Client: The target is the enamine deaminase RidA from Alphaproteobacteria: MLKAVNAPGTEWPGLSQGVVMKGSGVFVSTGHVGTDASGEPIVSSLEDQVVAVFENLKATLAAADLDYSHVARMTCFVSNFEPETLAAIRKVRANYWNQECPPSSVMVQAALYDPRLVLEAEVIAVVP

The starting binder is an antibody Fv: VH: EVQLVQSGAEVKKPGSSVKVSCKASGGTSSNYFISWVRQAPGQGLEWMGVIFMKSGSANYAQKFQGRVTITADESTSTAYMELSSLRSEDTAVYYCARTLQGVELFVLGYWGQGTLVTVSS VL: NFMLTQPHSVSESPGKTVTISCTRSSGSLAGNPIQWYQQRPGSAPTTVIYEYTERASGVPDRFSGSIDSSSNSASLTISGLKTEDEADYYCQSSEFLVPVLVFGGGTKLTVL

The predicted pose of the binder on its target:
């Protein structure tokens, strides 16, 4: 079970200042990048690569019998930290994001292991 | 479909108060904000304040701090804006606006029809 | 804490293209996205563009938004102008995690 916690007056659309997890355990993922099933970076578009990140994370969550409704925290490492890139990431992740209890969130610039990669993301989730 | 319906026009005397209601319908959640925006005749849009419907937490523009109170009744999906110590320059159309869902921004995606408040002696 | 500056008015002929600017006085546009609203005479505002470039539902593709980070400004561009586009246009932004909204002064678009 997840509970969004915000200091008074700091509420913001589509994210939580903090999230309390109450369950039997905590799931932490590794970083996930926008690669196809063969491990190749998707370069057809920024949006396609970002979709692949969240689909790859979805599969990892599913292997633990979890989905995005269990995610309390997402950390995004972004190689091209420009307004348009960040907007595209937010647009795509809105389709995965739990709007009733949005995760706590961080996005920061980082060099990724392959120059074709734009986004690497990891999650922390509650195990019911 | 999201709709915002505001209370009717008001005529008030200087020094009195006005309370305008804004009832939201449609949508599936109380995880949204209602902003109040006014527009004096021939003038631009002026933000007054905002409330998060689920918590009742409100924030106000500095200009209106101390004169405006914004409240919410989550059970009826209704927000209220009360402006006290009215002056003739408070004559304006008062709009409520609801944030667009599914974005991480204050986007005023849905607007009420407006409520004309006239302050005259 | 910051202001959004728009030209007071712009005008152009039907079928032509107009651009309306919105410049933020302090704090970066890069972290604080710009929205655009249209207000026809006697009507409530409606959303045209959000997050710099995203068209709201039902908005024709002749409306587009752009950003210039180096000048800390955003633009609304309307191509193929129609007489129905005659309206006031407002930009709006905020400060991230500070729930305070700021509108630009508005731009009156006249279609001659």
């Amino acid at each position: 079970m997840l509970k969004a916690v915000n200091a008074p007056g700091t509420e913001w659309p589509g994210l939580s200042q903090g999230v309390v997890m109450k369950g039997s355990g905590v799931f932490v993922s590794t970083g996930h990048v926008g690669t196809d099933a063969s491990g190749e970076p998707i370069v057809s578009s920024l949006e396609d690569q970002v979709v692949a990140v969240f689909e790859n994370l979805k599969a990892t969550l599913a292997a633990a019998d979890l989905d995005y409704s269990h995610v309390a925290r997402m950390t995004c490492f972004v190689s091209n930290f420009e307004p348009e890139t960040l907007a595209a990431i937010r647009k795509v992740r809105a389709n995965y994001w739990n709007q009733e209890c949005p995760p706590s969130s961080v996005m920061v610039q980082a060099a990724l292991y392959d120059p074709r990669l734009v986004l690497e993301a990891e999650v922390i989730a509650v195990v019911p | 479909e999201v709709q915002l319906v505001q209370s009717g026009a008001e005529v008030k005397k200087p020094g009195s108060s006005v309370k305008v209601s804004c009832k939201a319908s449609g949508g599936t959640s109380s995880n949204y904000f209602i902003s109040w925006v006014r527009q004096a005749p021939g003038q631009g849009l002026e933000w007054m304040g905002v409330i998060f419907m689920k918590s009742g937490s409100a924030n106000y523009a500095q200009k209106f701090q101390g004169r405006v109170t914004i409240t919410a009744d989550e059970s009826t999906s209704t927000a209220y804006m009360e402006l006290s110590s009215l002056r003739s320059e408070d004559t304006a159309v008062y709009y409520c606006a609801r944030t667009l869902q599914g974005v991480e921004l204050f986007v005023l995606g849905y607007w009420g029809q407006g409520t004309l408040v006239t302050v005259s002696s | 804490n910051f202001m959004l500056t728009q030209p007071h008015s712009v005008s152009e002929s039907p079928g032509k293209t107009v651009t309306i600017s919105c410049t933020r006085s302090s704090g970066s546009l890069a972290g604080n996205p710009i929205q655009w609203y249209q207000q026809r005479p006697g009507s409530a505002p409606t959303t045209v563009i959000y997050e710099y470039t995203e068209r709201a539902s039902g908005v024709p593709d002749r409306f587009s938004g752009s950003i210039d980070s180096s000048s800390n400004s955003a633009s609304l561009t309307i191509s193929g102008l129609k007489t129905e586009d005659e309206a006031d246009y407002y930009c709006q932004s905020s400060e991230f995690l500070v729930p305070v909204l700021v509108f630009g002064g508005g731009t009156k678009l006249t279609v001659l």

How does it sit?

Consultant: All structures and outcomes here are computed, not measured. Numbering is sequential along each chain, with H: and L: marking the antibody's heavy and light chains and target residues unprefixed.

H:Phe33, H:Phe106, L:Phe96 and L:Leu97 gather around Trp12 in a target loop, while H:Ser55 and H:Ser57 hydrogen-bond to Glu11. Along a target helix, L:Glu51, L:Glu54 and H:Glu104 form salt bridges with Arg90, Lys91 and Arg93, respectively.

Client: What do arginine in place of H:Phe106 and aspartate in place of L:Glu95 do to affinity?

Consultant: They lower predicted affinity sharply. H:Phe106 lies against Trp12 and Pro13, and L:Glu95 only grazes Trp12. The mutant cannot be placed reliably. A charge beside those rings may be costly, but the two edits cannot be separated.

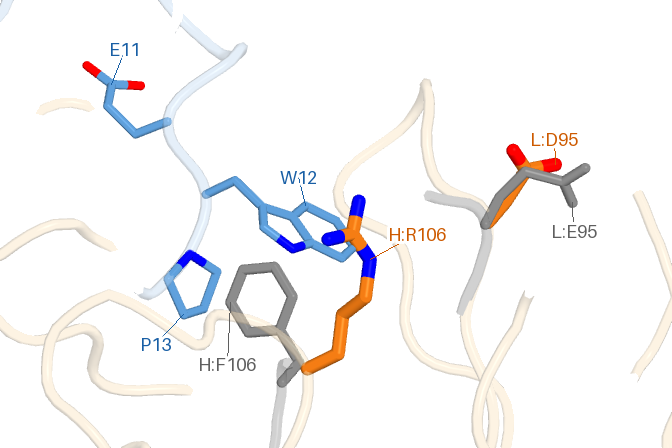
Arginine in place of H:Phe106 and aspartate in place of L:Glu95, overlaid on the earlier pose near Glu11, Trp12 and Pro13, with old side chains gray, new ones orange and target residues blue. The close-ups each come from a single predicted structure, whose polar contacts are dashed; the discussion ignores those that don't recur across predictions.

Client: Do aspartate in place of H:Gly102 and glycine in place of L:Ser94 tend to improve or spoil binding?

Consultant: They are predicted to spoil it badly. H:Gly102 skims Ala94 and Gln99, and L:Ser94 skims Trp12. These faint contacts don't explain the loss, and the mutant has no dependable pose to inspect.

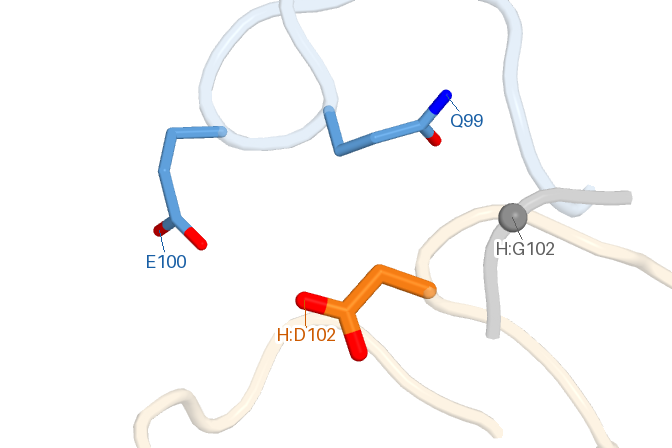
Aspartate in place of H:Gly102, overlaid on the earlier pose near Gln99 and Glu100.

Client: Is leucine in place of H:Phe106, with glycine in place of L:Leu97, an improvement?

Consultant: No, a predicted regression. H:Leu106 still meets Trp12 and Pro13, but L:Gly97 gives up Leu15 and hardly reaches Trp12. Losing that hydrophobic side chain may be the cost, though contacts with Glu100 and Lys91 also thin out.

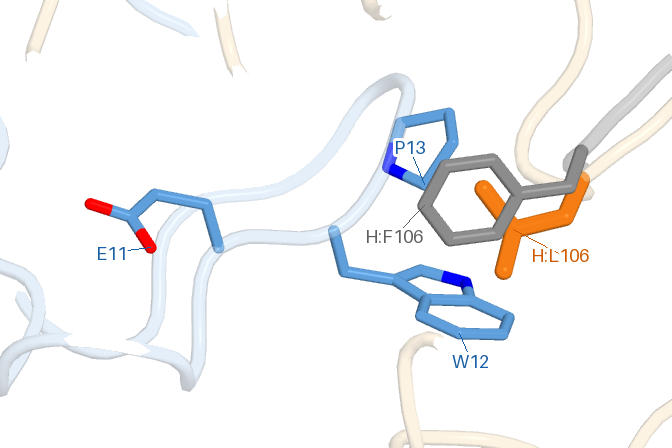
Leucine in place of H:Phe106, beside Glu11, Trp12 and Pro13.

Client: Would a mutant with lysine in place of H:Ser55 and tryptophan in place of L:Glu54 outcompete the starting design?

Consultant: No, it is expected to lose by a wide margin. The edits remove a hydroxyl that bonds to Glu11 and a carboxylate that pairs with Lys91. Either loss could matter, and where the new side chains settle is uncertain.

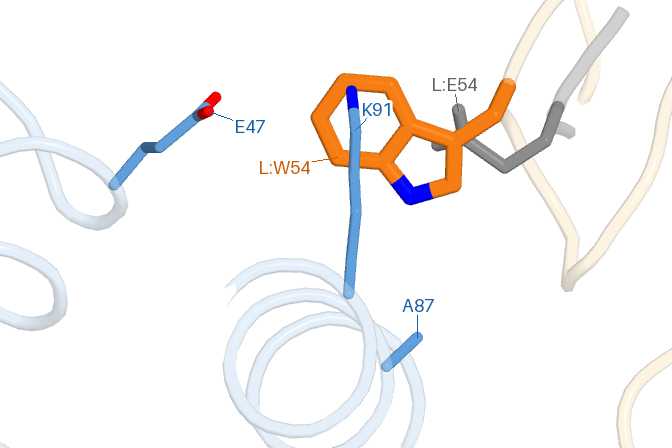
Tryptophan in place of L:Glu54, with Glu47, Ala87 and Lys91.

Client: How does affinity respond to serine in place of H:Asn31 and tyrosine in place of L:Leu97?

Consultant: Predicted affinity holds steady, so neither edit is kept. The shorter serine loses the hydrogen bonds to Gln99 and Glu100, suggesting they are dispensable. Tyrosine keeps leucine's packing against Leu15 but not Trp12, and L:Phe96 slips off Leu15.

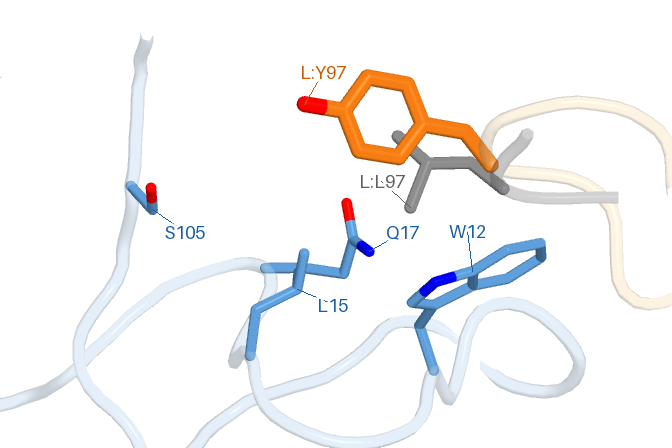
Tyrosine in place of L:Leu97, near Trp12, Leu15 and Gln17.

Client: Could you tell me whether lysine in place of H:Ser57 and histidine in place of L:Leu97 help or harm binding?

Consultant: They harm modelled binding severely, leaving no trustworthy pose. H:Ser57 bonds to Glu11 and the Gly9 backbone, which a long lysine probably cannot reproduce despite its complementary charge. Histidine is also more polar than the leucine covering Trp12 and Leu15.

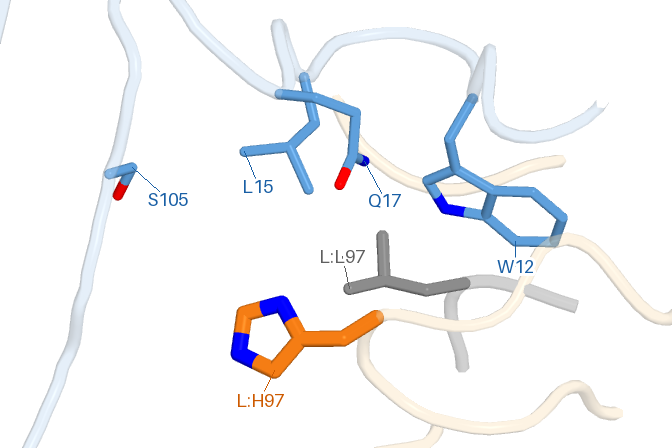
Histidine in place of L:Leu97, with Trp12, Leu15 and Gln17.

Client: Do leucine in place of H:Phe52 and phenylalanine in place of L:Tyr52 represent an improvement?

Consultant: No, computed binding is neither better nor worse. The new residues keep the packing against Glu11 and Pro83, respectively, so nonpolar bulk may suffice there. Hydrogen bonds from H:Ser55 to Glu11 and H:Asn31 to Glu100 disappear without evident net cost.

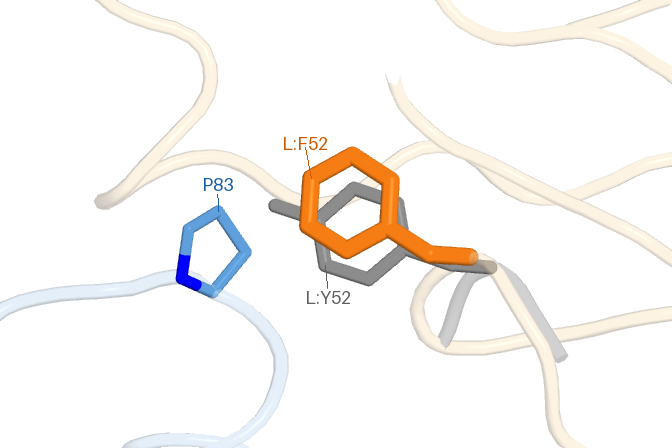
Phenylalanine in place of L:Tyr52, beside Pro83.

Client: Would tyrosine in place of H:Phe33, with leucine in place of H:Phe106, beat the starting design?

Consultant: No, it is predicted to fall far behind. Both phenylalanines rest against Trp12 and Pro13, with H:Phe33 also meeting Glu11. Adding a hydroxyl while removing a neighbouring ring may disrupt this cluster, but no reliable structure shows how.

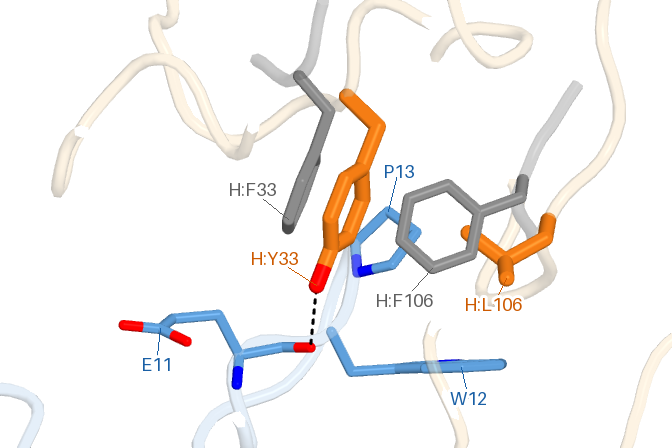
Tyrosine in place of H:Phe33 and leucine in place of H:Phe106, with Glu11, Trp12 and Pro13.

Client: What happens to affinity with leucine in place of H:Ser57 and tryptophan in place of L:Pro99?

Consultant: Predicted affinity drops steeply, and the pose becomes uncertain. Leucine cannot supply serine's hydrogen bonds to Gly9 and Glu11. Tryptophan may also crowd the same loop, which the proline only brushes.

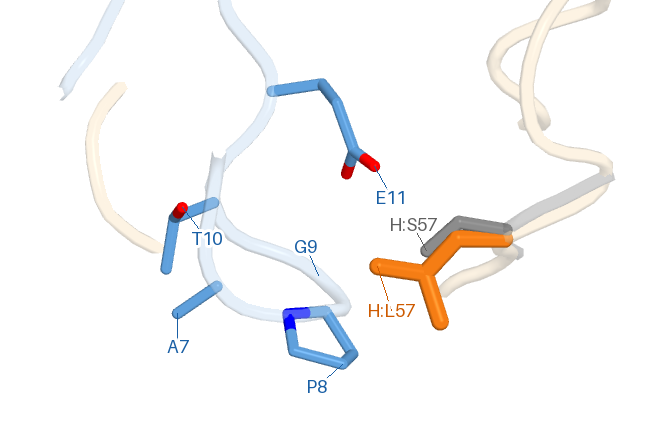
Leucine in place of H:Ser57, overlaid on the earlier pose near Gly9, Thr10 and Glu11.

Client: Does glutamine in place of L:Glu95 tend to improve or spoil binding?

Consultant: It seems to do neither in the predictions. Either residue only grazes Trp12, so this charge appears unimportant. Elsewhere, H:Asn31 loses a bond to Glu100 and L:Leu97 leaves Leu15.

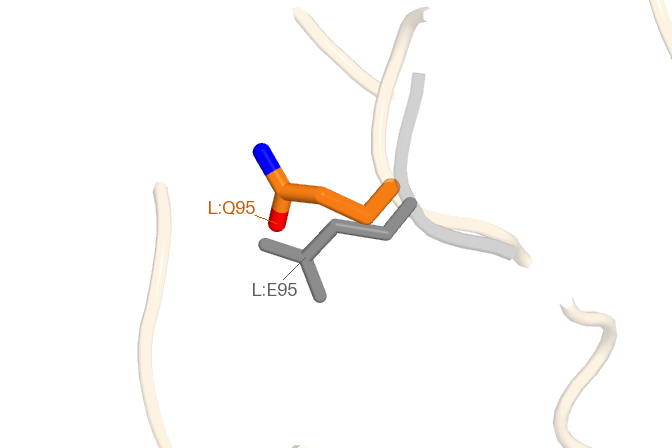
Glutamine in place of L:Glu95, with no target residue close enough to draw.

Client: Is tryptophan in place of H:Leu105 a step forward?

Consultant: No, a large predicted step back, so the start remains the best design so far. Leucine sits at the fringe of Trp12 and Pro13. A bulky indole may not fit there, though the mutant's placement is too uncertain to tell.

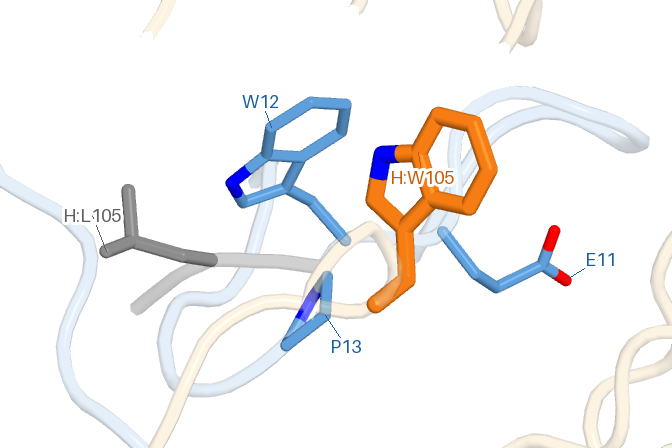
Tryptophan in place of H:Leu105, overlaid on the earlier pose near Glu11, Trp12 and Pro13.

Client: Would phenylalanine in place of L:Gly31, with methionine in place of L:Leu97, outcompete the best design so far?

Consultant: Yes, it is predicted to, and both edits carry forward. Glycine has no stable contact, whereas L:Phe31 reaches the hydrophobic pair Phe81 and Leu86. Methionine keeps Trp12 and Leu15, although L:Phe96 loses both. The new aromatic packing plausibly helps, but neither edit can take sole credit.

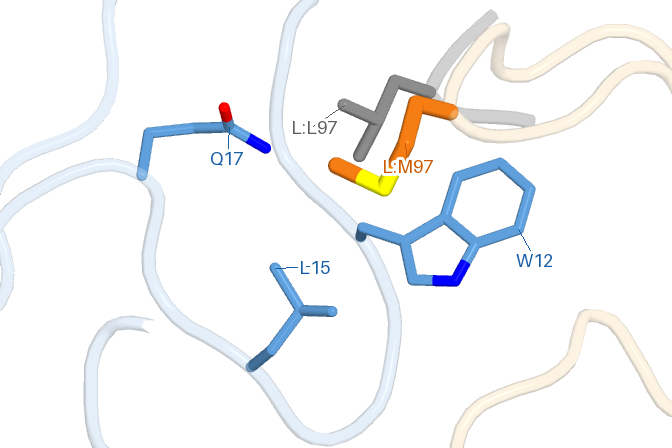
Methionine in place of L:Leu97, near Trp12, Leu15 and Gln17.

Client: What does isoleucine in place of L:Met97 do to affinity?

Consultant: It lowers predicted affinity, so methionine stays. Isoleucine loses Leu15 and scarcely meets Trp12, while L:Phe31 comes off Leu86. Both residues are hydrophobic, so shape is the likely issue: isoleucine is shorter and branches near the backbone.

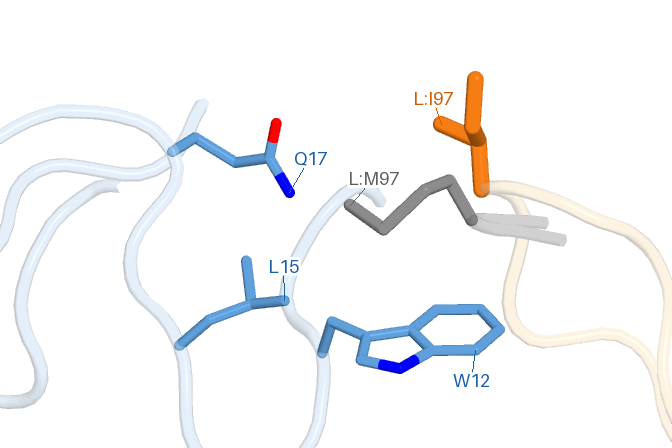
Isoleucine in place of L:Met97, near Trp12, Leu15 and Gln17.

Client: Do leucine in place of H:Phe106 and threonine in place of L:Ser94 strengthen or weaken binding?

Consultant: They weaken modelled binding and are dropped. Leucine retains Trp12 and Pro13, and threonine rests against Trp12 where serine only brushes it. The contacts don't explain this loss.

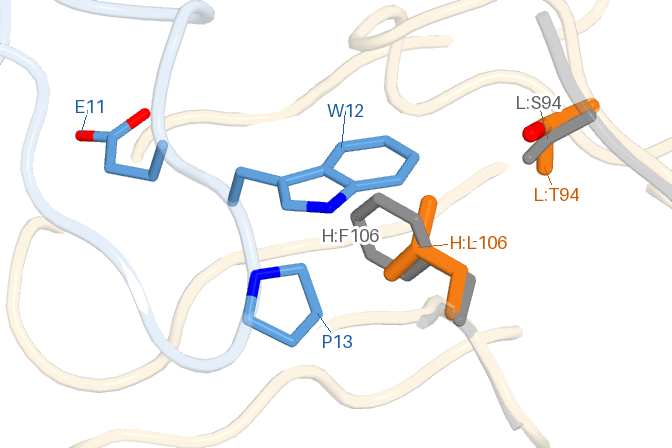
Leucine in place of H:Phe106 and threonine in place of L:Ser94, with Glu11, Trp12 and Pro13.

Client: Does leucine in place of H:Phe106, with methionine in place of L:Tyr52, represent an improvement?

Consultant: Yes, a predicted improvement, and both edits are kept. Leucine again holds Trp12 and Pro13. Methionine gives up tyrosine's contact with Pro83 and finds no lasting partner. However, the L:Ala30 backbone now bonds to Arg90, L:Ile67 meets Glu84, and L:Phe96 regains Trp12. The light chain may be settling more favorably, though neither edit is tested alone.

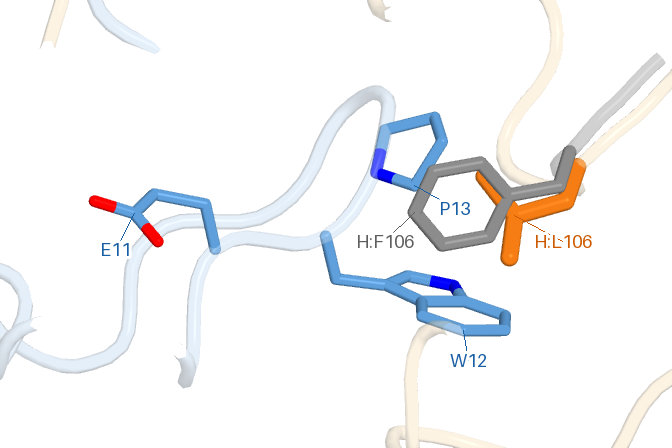
Leucine in place of H:Phe106, near Glu11, Trp12 and Pro13.

Client: Would serine in place of H:Glu104, with valine in place of L:Leu29, outcompete the best design so far?

Consultant: No, it is expected to lose. Serine keeps the backbone bond to Trp12 and the contact with Gly14, but trades the Arg93 salt bridge for a hydrogen bond and loses Arg90 and Trp97. Valine, like leucine, just skims Pro83. Glutamate's lost charge and reach are a plausible cause, though not an isolated one.

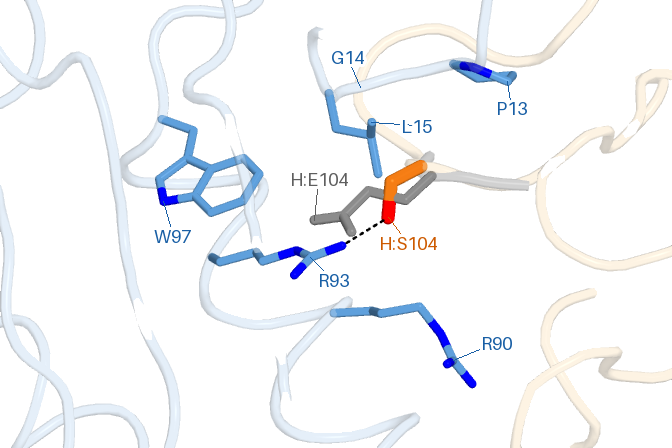
Serine in place of H:Glu104, with Gly14, Arg90, Arg93 and Trp97.

Client: What does threonine in place of H:Leu105 do to affinity?

Consultant: It raises predicted affinity and is kept. In the best design so far, leucine lies against Arg90; threonine instead lightly touches Trp12 and Pro13. L:Leu29 and L:Ser69 gain packing against Pro83, while L:Glu51 leaves Ala87. A smaller residue may ease the fit, consistent with tryptophan's poor showing here.

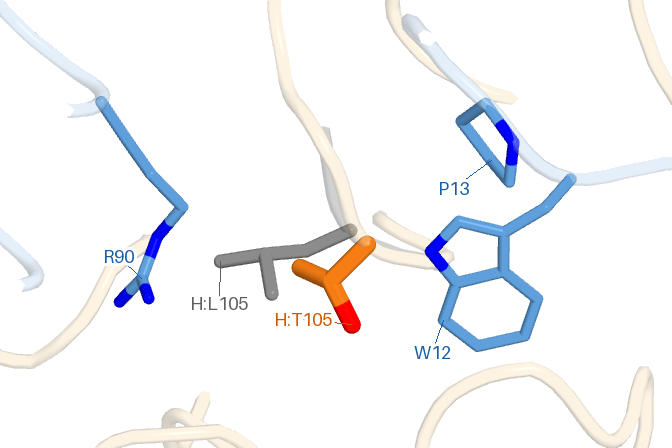
Threonine in place of H:Leu105, near Trp12, Pro13 and Arg90.

Client: Which design is best overall?

Consultant: The one carrying H:Thr105, H:Leu106, L:Phe31, L:Met52 and L:Met97. It has a confidently modelled interface and is predicted to bind far better than the start. Its sequence is: VH: EVQLVQSGAEVKKPGSSVKVSCKASGGTSSNYFISWVRQAPGQGLEWMGVIFMKSGSANYAQKFQGRVTITADESTSTAYMELSSLRSEDTAVYYCARTLQGVETLVLGYWGQGTLVTVSS VL: NFMLTQPHSVSESPGKTVTISCTRSSGSLAFNPIQWYQQRPGSAPTTVIYEMTERASGVPDRFSGSIDSSSNSASLTISGLKTEDEADYYCQSSEFMVPVLVFGGGTKLTVL

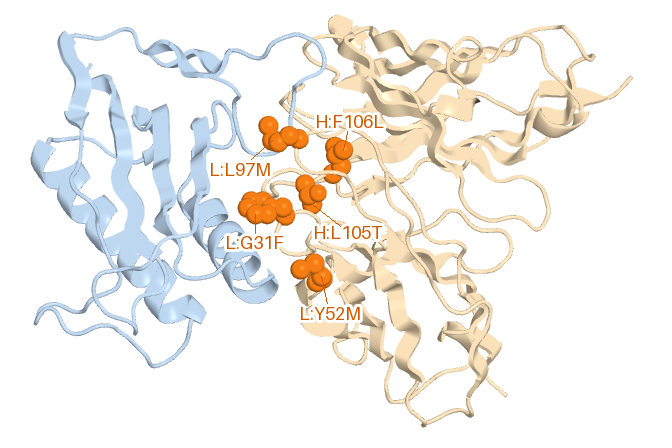
The whole final complex, with the target pale blue, the binder pale orange and side chains that differ from the start as orange spheres.

Client: So what does this target want from a binder?

Consultant: The predictions favor nonpolar cover for Trp12, Pro13 and Leu15: aromatic rings at H:Phe33 and L:Phe96, leucine or phenylalanine at H:106 depending on the other edits, and methionine over isoleucine at L:97. They also favor designs that reach Phe81 and Leu86 with L:Phe31 and bring the light chain around Pro83.

Among polar contacts, the favored design keeps a small hydroxyl at H:Ser57 for Gly9 and Glu11, and acids at L:Glu51, L:Glu54 and H:Glu104 for the helix's basic residues. At H:105, small threonine is preferred.

The predictions disfavor great bulk at H:105. Mutants that put arginine at H:106, strip the side chain from L:97, or replace H:Ser57, L:Glu54 or H:Glu104 also fare poorly, but those warnings come from paired edits and are less certain.